# Redesigning a Minibinder Against the Ribosome Maturation Factor RimP

Target, ribosome maturation factor RimP from Bradymonadaceae: MARRRKKKRQFFDEDESASKKAPKFSPQVQDQIEAWAEEAAQAHGLVLFDVELLVKGRWIIRVYVDHEGKVEPGKGVNVDECAQVSRYIEAYLDASEAIPERYVIEVSSPGIERELKKPRHLQQSVGETIQLVVRQQVAGKNKVIGELLEYEDGTLTVQLEDDEGEPVDIDWANVKEARLKYDFDF
Starting design, a 70-residue minibinder: ESQEEMVEREREEQMRQLERLEREEEEEASASSGGAARRITLEFTAPKYNLTPVLRWRSRKAAEEEEEEQ

A model of the two together, with the target as the first chain:
């Protein structure tokens, strides 16, 4: 297999240039940061929702944390809690030198109408009202709203909001987009 | 108390927490051999019905780099 042309063009670079890494999080570093974020959340009475790792001019670690319980307005994490999580993760990153570049940690709650992209998001959203955009129609609709009763083995069991029939089973593979749907009109 | 009043009260509380946090970081940086204070910023993503603070915690290296760029 021939080498990529980009590597050939960098052939004359010195050892310092050769030691520069592509600006991406390695899988090992990703796993480690996710573990520290989980620990940080637990140590401060929080639940880790997600970690997003990206490089956009800067090495960015986005950590989404929440309180246990039903998602409601005014019950999100506060600044002090975000800071506790940030300090925890920073301490481990610096001690391990897992990121040799400069970095930014962003901590927040995922929001009331958070997007659901992973199995853990669905597991945490059982009992909440969700909105799904599906690839193949469910109950004659491309957009499904209802209460998530269960998520197991790639299958969502949903009680449709506009249908008093039995709950429907929806394959996660059929879901194009998912999010929490919150009714603010009590 | 209306939702708007609750949101504004919560916003004010979060801003007070930020101010305290910034002071603590400034004091820590002054007392340490590290030098530069961490740069901490706050924004809110849904001010209309729900405040979601987003705390940006710039490491010391990132804060120093940003000062050089400015």
């Amino acid at each position: 297999m021939a080498r990529r042309r980009k590597k050939k063009r960098q052939f004359f670079d010195e050892d310092e240039s050769a030691s520069k890494k592509a600006p991406k999080f390695s899988p090992q570093v990703q796993d480690q940061i996710e573990a520290w974020a989980e620990e940080a959340a637990q140590a401060h009475g929080l639940v880790l929702f997600d970690v997003e790792l990206l490089v956009k001019g800067r090495w960015i670690i986005r950590v989404y944390v929440d309180h246990e319980g039903k998602v409601e307005p005014g019950k999100g994490v506060n600044v002090d809690e975000c800071a506790q999580v940030s300090r925890y993760i920073e301490a481990y990153l610096d001690a391990s030198e897992a990121i040799p570049e400069r970095y930014v940690i962003e901590v927040s709650s995922p929001g009331i109408e958070r997007e659901l992209k992973k199995p853990r998001h669905l597991q945490q959203s059982v009992g909440e009202t969700i909105q799904l955009v599906v690839r193949q129609q469910v109950a004659g609709k491309n957009k499904v709203i209802g209460e998530l009763l269960e998520y197991e083995d790639g299958t969502l069991t949903v009680q449709l909001e506009d249908d008093e029939g039995e709950p429907v089973d929806i394959d996660w593979a059929n879901v194009k987009e998912a999010r929490l749907k919150y009714d603010f009109d009590f | 108390e209306s939702q708007e009043e609750m949101v504004e009260r919560e916003r004010e509380e979060q801003m007070r927490q930020l101010e305290r946090l910034e002071r603590e970081e400034e004091e820590e940086a002054s007392a340490s051999s590290g030098g530069a204070a961490r740069r901490i910023t706050l924004e809110f993503t849904a001010p209309k019905y729900n405040l979601t603070p987003v705390l940006r915690w710039r490491s010391r290296k990132a804060a120093e780099e940003e000062e050089e760029e400015q």

RimP helps bacteria assemble the small ribosomal subunit. The site on it combines a helix (V79 to E90), an exposed strand (Y103 to S108), and nearby loops that include P73, G74, I112 and the tail residues F184 to F186. The binder lays its first helix near the target's helix and runs its second strand, residues 52 to 58, along the target's strand. Its second helix reaches R58 and R102 of the target.

Every structure and outcome here is computed, not measured: the effect of each substitution is inferred from how a structure prediction model scores the interface. Each design below is compared with the incumbent, the best design so far.

1. The first design carries Q3M, L18A and R56F. It is a poorer predicted binder than the starting design, which stays the incumbent. In the incumbent, the binder's R56 lies on the central strand and forms a salt bridge with the target's E106. Phenylalanine is bulky but uncharged, so losing that charge pairing may contribute. L18 only grazes V79 and Q3 has no lasting contact. The model gives no reliable placement for the new side chains.

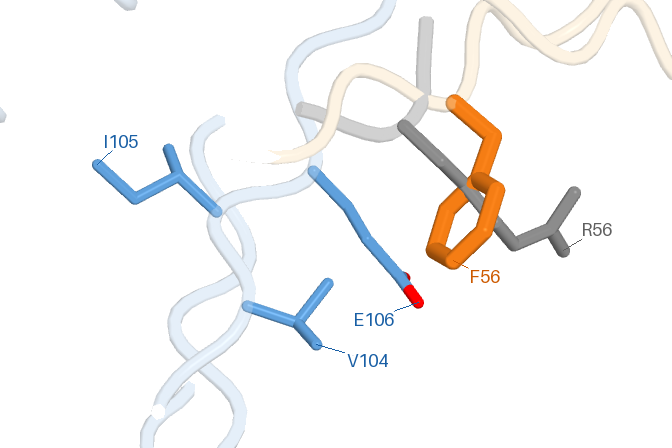
R56F on the binder's central strand, near target residues V104, I105 and E106, with the old side chain in gray, the new one in orange and the target in blue. Here and below, any dashes link polar atoms that lie close in one sampled model; some don't hold up in repeat predictions, and the text doesn't count them.

2. Next come R56A, E65D and E69D. Together they are predicted to diminish binding greatly, and the incumbent stays. Alanine removes the charge that R56 offers E106, a likely cost. E65, on the second helix, forms a salt bridge with the target's R102, and aspartate keeps the charge on a shorter side chain. E69 touches nothing steadily. The variant's docking is too uncertain to show which change matters most.

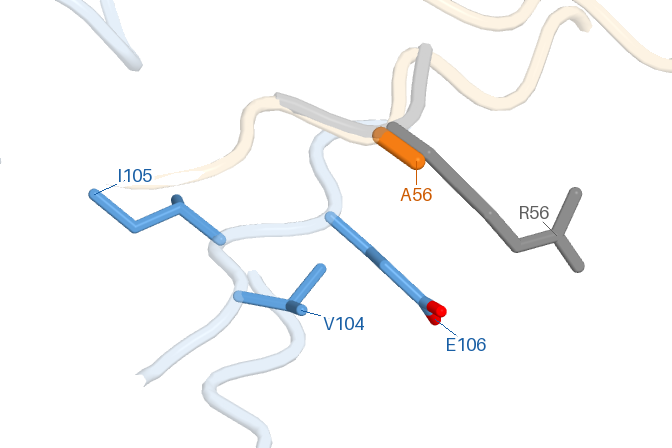
R56A beside target residues V104, I105 and E106.

3. This design combines L18A, V54A, L55N and E69I. It ranks far lower in silico, so nothing is carried forward. The binder's L55 packs against C82 and A83 on the target's helix, while its backbone pairs with V107. Asparagine is polar and probably suits that greasy contact poorly. V54A also trims a side chain that rests on S108. With no trustworthy interface for the variant, the blame cannot be divided.

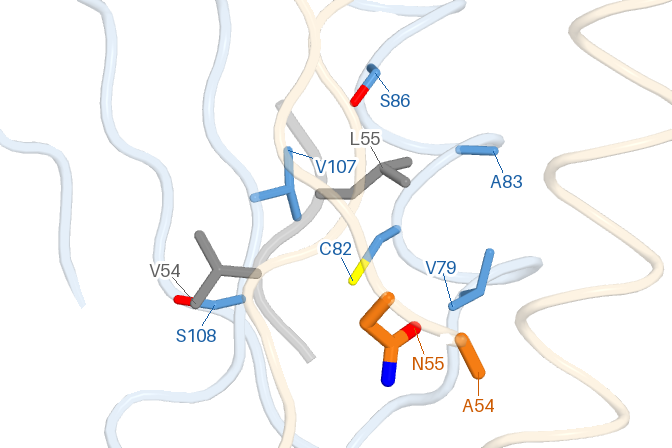
L55N and V54A, with the variant laid onto the earlier design's pose, near target residues C82, A83, V107 and S108.

4. L18M, R60H and E65D are tried together. The set is expected to hurt binding badly, and the incumbent holds. The clearest contact at stake is the salt bridge between the binder's E65 and the target's R102, which the shorter aspartate may not reach as well. L18 and R60 have only marginal contacts, with V79 and E90 respectively. Again, the model does not settle on how the variant docks.

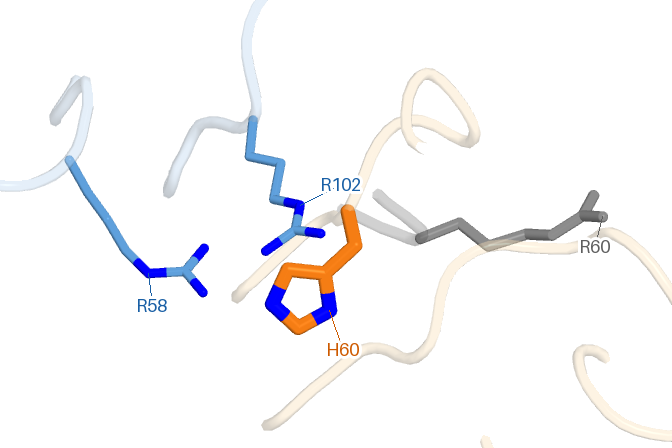
R60H on the binder's second helix, with target residues R58 and R102.

5. The substitutions here are L18E, R20W and A62L. The design underperforms by a wide margin in silico, leaving the incumbent in place. R20 sits on the first helix and forms a salt bridge with the target's D80; tryptophan cannot replace that charge, which may explain part of the loss. A62 is a small residue against R102, and leucine asks for more room there. The new contacts cannot be read with any certainty.

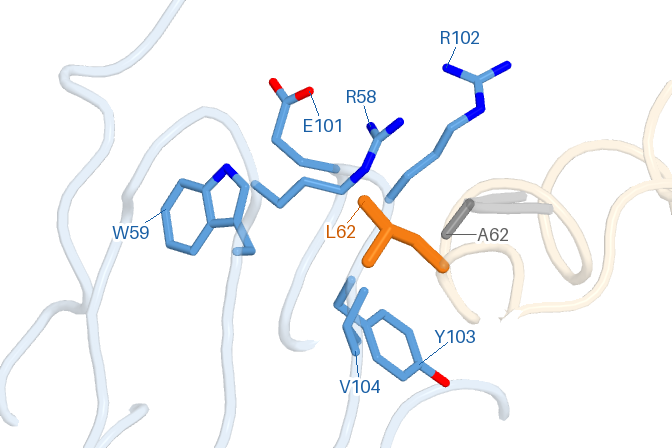
A62L, with the variant laid onto the earlier design's pose, near target residues R58, E101, R102 and Y103.

6. Q17N, L55V, A62V and E66T make up this design. It is predicted to bind less well than the incumbent, which remains. Here the interface can be read. N17 only skims V79 and D80, where Q17 packs closely and its side chain hydrogen-bonds to their backbone. V55 keeps C82 but loses A83, and T66 gives up E66's salt bridge with the target's R58. Shorter side chains plausibly loosen the fit, despite new packing by Q3, E10 and L21.

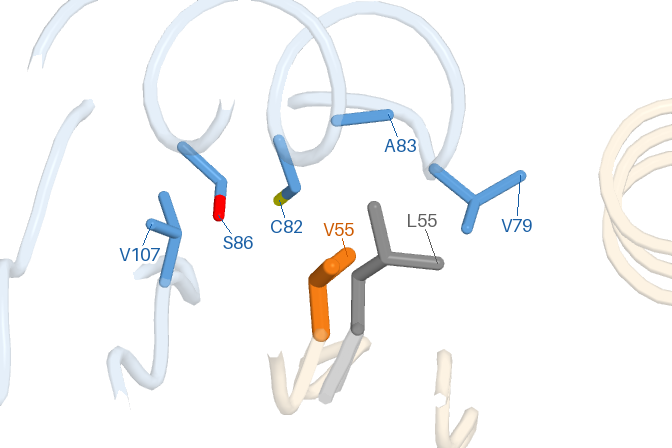
L55V facing target residues V79, C82, A83 and V107.

7. R38K, L55H and R56D are introduced together. The computed ranking falls far below the incumbent's, and the incumbent stays. R56D puts a negative charge where a positive one had faced the target's E106, so repulsion is a likely problem. L55H also places a more polar ring against C82 and A83. R38K keeps its charge near E90. No dependable pose emerges to separate the three.

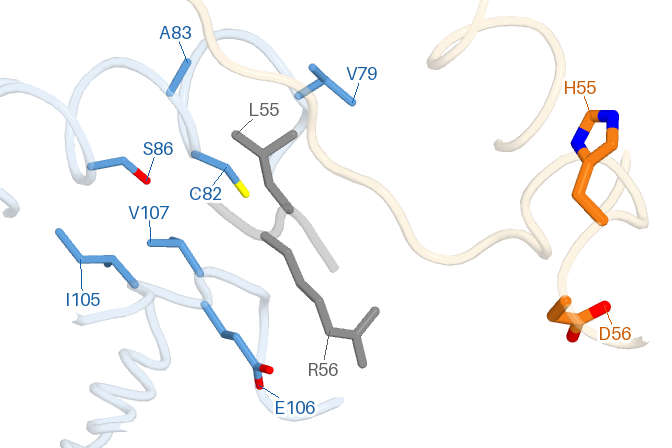
L55H and R56D, with the variant laid onto the earlier design's pose, near target residues C82, A83, E106 and V107.

8. This set is Q17D, E25R, L55T and R56K. It is a much poorer predicted binder, and the incumbent is unchanged. Lysine at 56 preserves the positive charge near E106, so charge loss there cannot be the explanation. More suspect are D17, an acid brought close to the target's D80, and R25, a positive charge near R87. That is only an inference, since the variant's interface is unresolved.

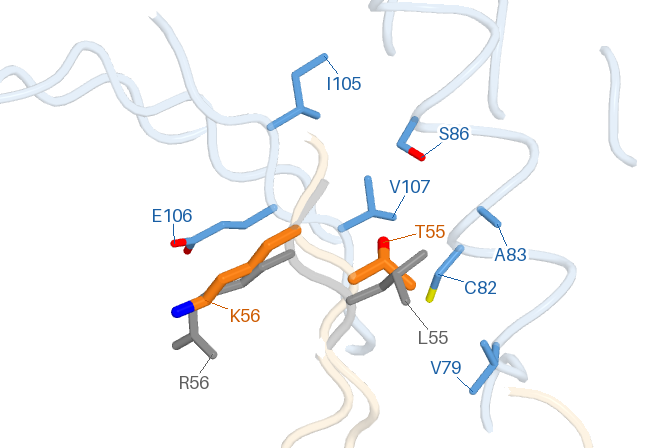
L55T and R56K near target residues C82, A83, E106 and V107.

9. Now E10V, K48P, P53L and W57R are combined. The design is predicted to boost binding strongly and becomes the new incumbent. W57 had packed broadly over A83, S86, R87, E90 and I105. R57 gives up most of that for a salt bridge with E90, though it also sits near the like-charged R87. L53 packs on N78 and V79, and its backbone now hydrogen-bonds with S109. The side chain of N50 gains hydrogen bonds to the backbone of I112 and E113. The added polar pairing may help, but the four changes are not separated.

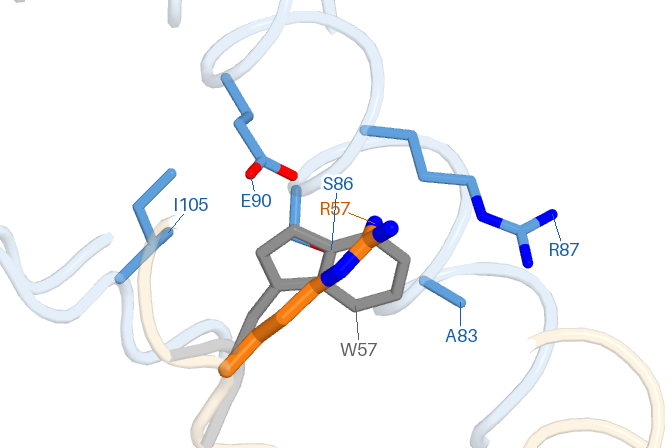
W57R facing target residues A83, S86, R87, E90 and I105.

10. Built on that incumbent, this design adds Q14N, V54T and R58T. It ranks higher in silico and takes over as the incumbent. N14 keeps the same contacts as Q14, packing on N78 and V79 and bonding to the backbone of V79, so they do not show an advantage. T54 adds a hydrogen bond to S108. On the binder, R58 had sat close to the target's own R58; threonine removes that like charge, a plausible source of relief.

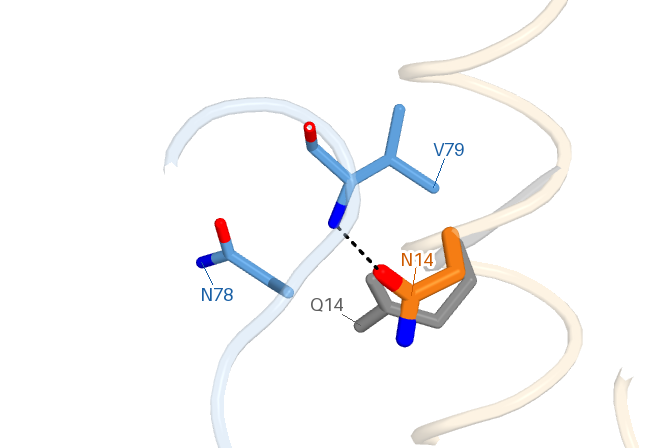
Q14N on the binder's first helix, beside target residues N78 and V79.

11. N14Q, L53P and R57W restore three earlier residues. The trio is expected to hurt, and the incumbent stays. W57 regains its broad packing and a hydrogen bond to E90, but P53 loses the backbone hydrogen bonds with S109. Proline is a poor fit for strand pairing, which may be part of the cost. N50 and T54 also lose hydrogen bonds. Position 14 looks the same either way.

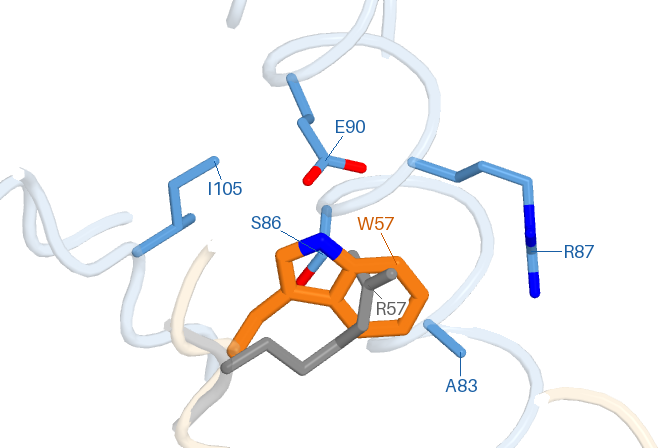
R57W over target residues A83, S86, R87, E90 and I105.

12. The changes are N14R, L21R, E24K and S59Y. Predicted binding drops sharply, and the incumbent is kept. E24 forms a salt bridge with the target's R87, and lysine would set two positive charges near each other, a probable penalty. L21 packs on A83, where arginine is larger and charged. S59 pairs with Y103 through both backbone and side chain. The model offers no firm view of the replacements.

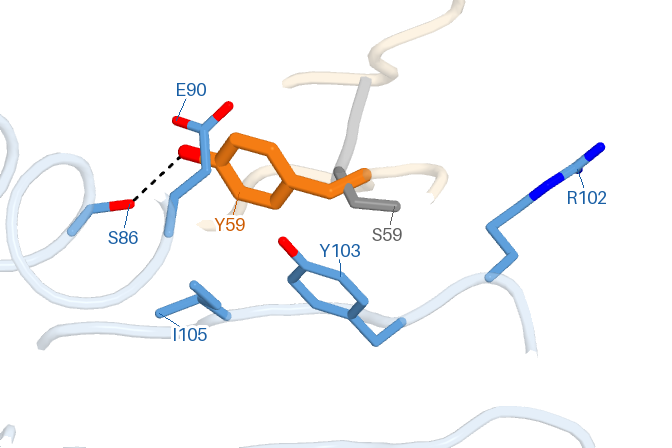
S59Y near target residues S86, E90, R102, Y103 and I105.

13. Q3F, N14D, N50P and E66K come next. The design fares far worse by computation, so the incumbent remains. P50 cannot reproduce the side-chain hydrogen bonds that N50 makes to the backbone of I112 and E113, a likely loss. F3 merely brushes P73 and F184, while D14 keeps its bond to V79 but no longer packs on N78. Nearby, E65 loses its salt bridge with R102.

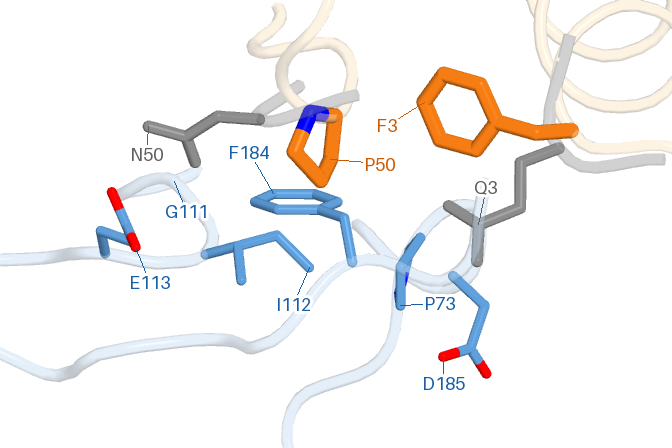
N50P and Q3F near target residues P73, I112, E113, F184 and D185.

14. Here the substitutions are M6F, N14H and L51Q. The result is a poorer predicted binder, and the incumbent stands. There are gains: F6 adds packing on F186, and Q51 pairs its backbone with I112. But H14 only grazes V79 and loses N14's hydrogen bond, while Q17 lets go of D80. Weaker contact around N78 to D80 may outweigh the new aromatic packing.

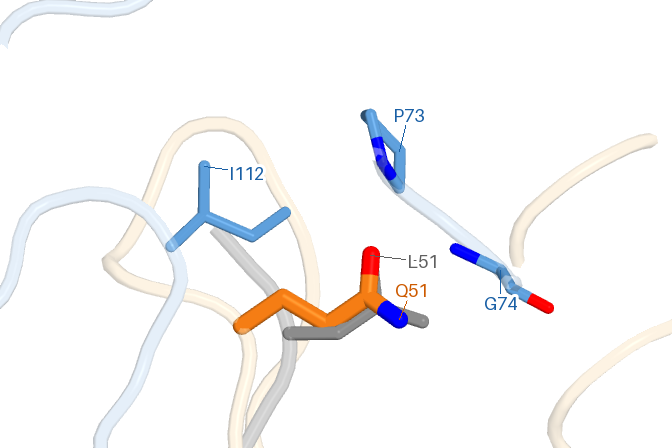
L51Q near target residues P73, G74 and I112.

15. E25K, L53F, L55H and A62V form this design. It is predicted to be much weaker than the incumbent, which stays. K25 brings a positive charge toward the target's R87, and that may be unfavorable. L53F and L55H also alter two neighboring strand positions, one packing on N78 and the other on C82 and A83. The docking is too unsure to rank these effects.

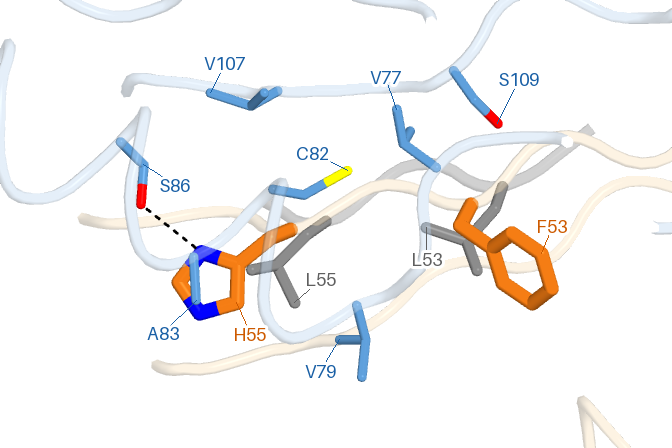
L55H and L53F near target residues V79, C82, A83, V107 and S109.

16. This one joins R20K, L53G and R60M. It falls far behind in silico, and the incumbent holds its place. Glycine has no side chain to replace L53's packing on N78, a reasonable suspect. R20K keeps the positive charge opposite D80, and R60 touches E90 through its backbone. No settled interface is available to test that reading.

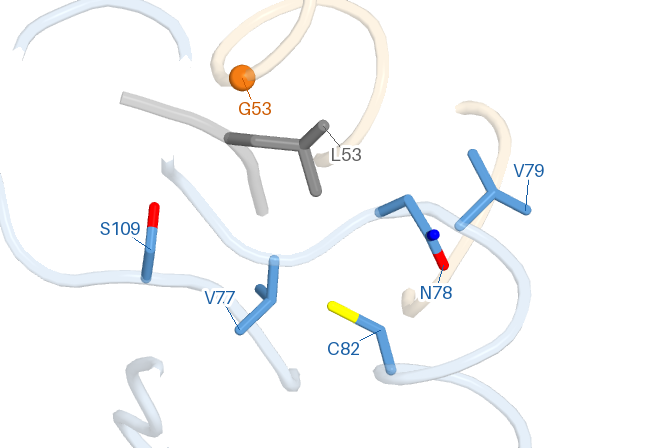
L53G near target residues N78, V79, C82 and S109.

17. M6H, P48Y and L55I are the next changes. The combination is predicted to diminish binding substantially, and the incumbent stays. I55 preserves the backbone pairing with V107 and the contact with C82, trading A83 for V79. H6 keeps G74 but loses P73, and Y48 loses P48's packing on F186. These modest changes do not fully explain so large a drop.

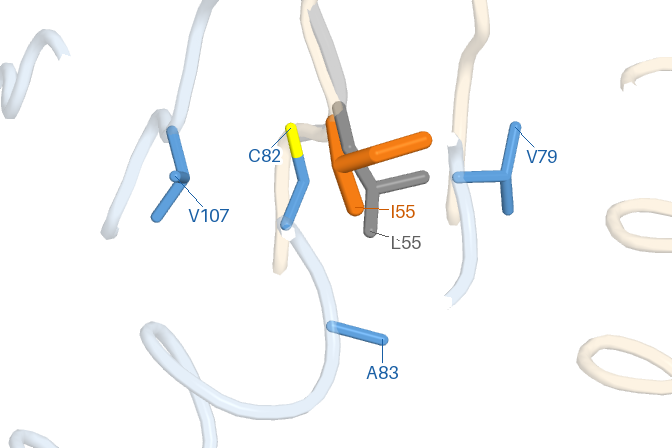
L55I near target residues V79, C82, A83 and V107.

18. The last design has L55K, K61M and E65D. It ranks far lower by prediction, and the incumbent is retained. The binder shifts: K55 now pairs its backbone with I105 instead of V107 and forms a salt bridge with E90, close to R87. L53 leaves N78, N50 loses its hydrogen bonds, and neither M61 nor D65 holds a steady contact. A charged side chain probably fits poorly against C82 and A83.

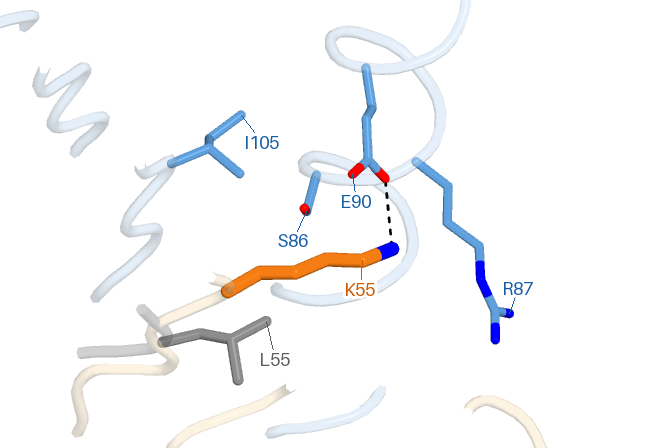
L55K, with the old binder laid onto the new pose, near target residues S86, R87, E90 and I105.

The overall best is therefore the tenth design, which carries E10V, Q14N, K48P, P53L, V54T, W57R and R58T. Its computed ranking is far above the starting design's.

Final design: ESQEEMVERVREENMRQLERLEREEEEEASASSGGAARRITLEFTAPPYNLTLTLRRTSRKAAEEEEEEQ

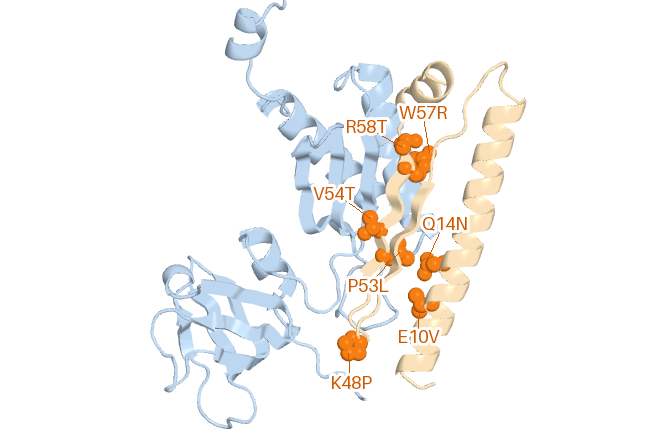
The whole final complex, with the target in pale blue, the binder in pale orange and the side chains that differ from the start as orange spheres.

What does this target want from a binder? The predictions favor a central strand that pairs with RimP's exposed strand while offering different chemistry along its length. Position 55 appears to want leucine against C82 and A83: smaller, polar, charged and even isoleucine replacements all appear in losing sets. Position 56 favors arginine near E106, though lysine's failure came among other changes. Leucine at 53 and arginine at 57 look favorable together, but they were never separated.

On the first helix, the predictions favor Q17 and R20 around V79 and D80, and acids at 24 and 25 near R87. N14 is in the best design, though its contacts look no better than glutamine's. Around the edge, N50 suits the backbone of I112 and E113, while A62 and E65 suit R102; even E65D appears only in losing designs.

The things to avoid are positive charges added near R87, acids near D80 or E106, and proline at 50 or 53. Because substitutions were always grouped, these are leads to test one at a time, and whether any of the designs binds RimP remains unknown.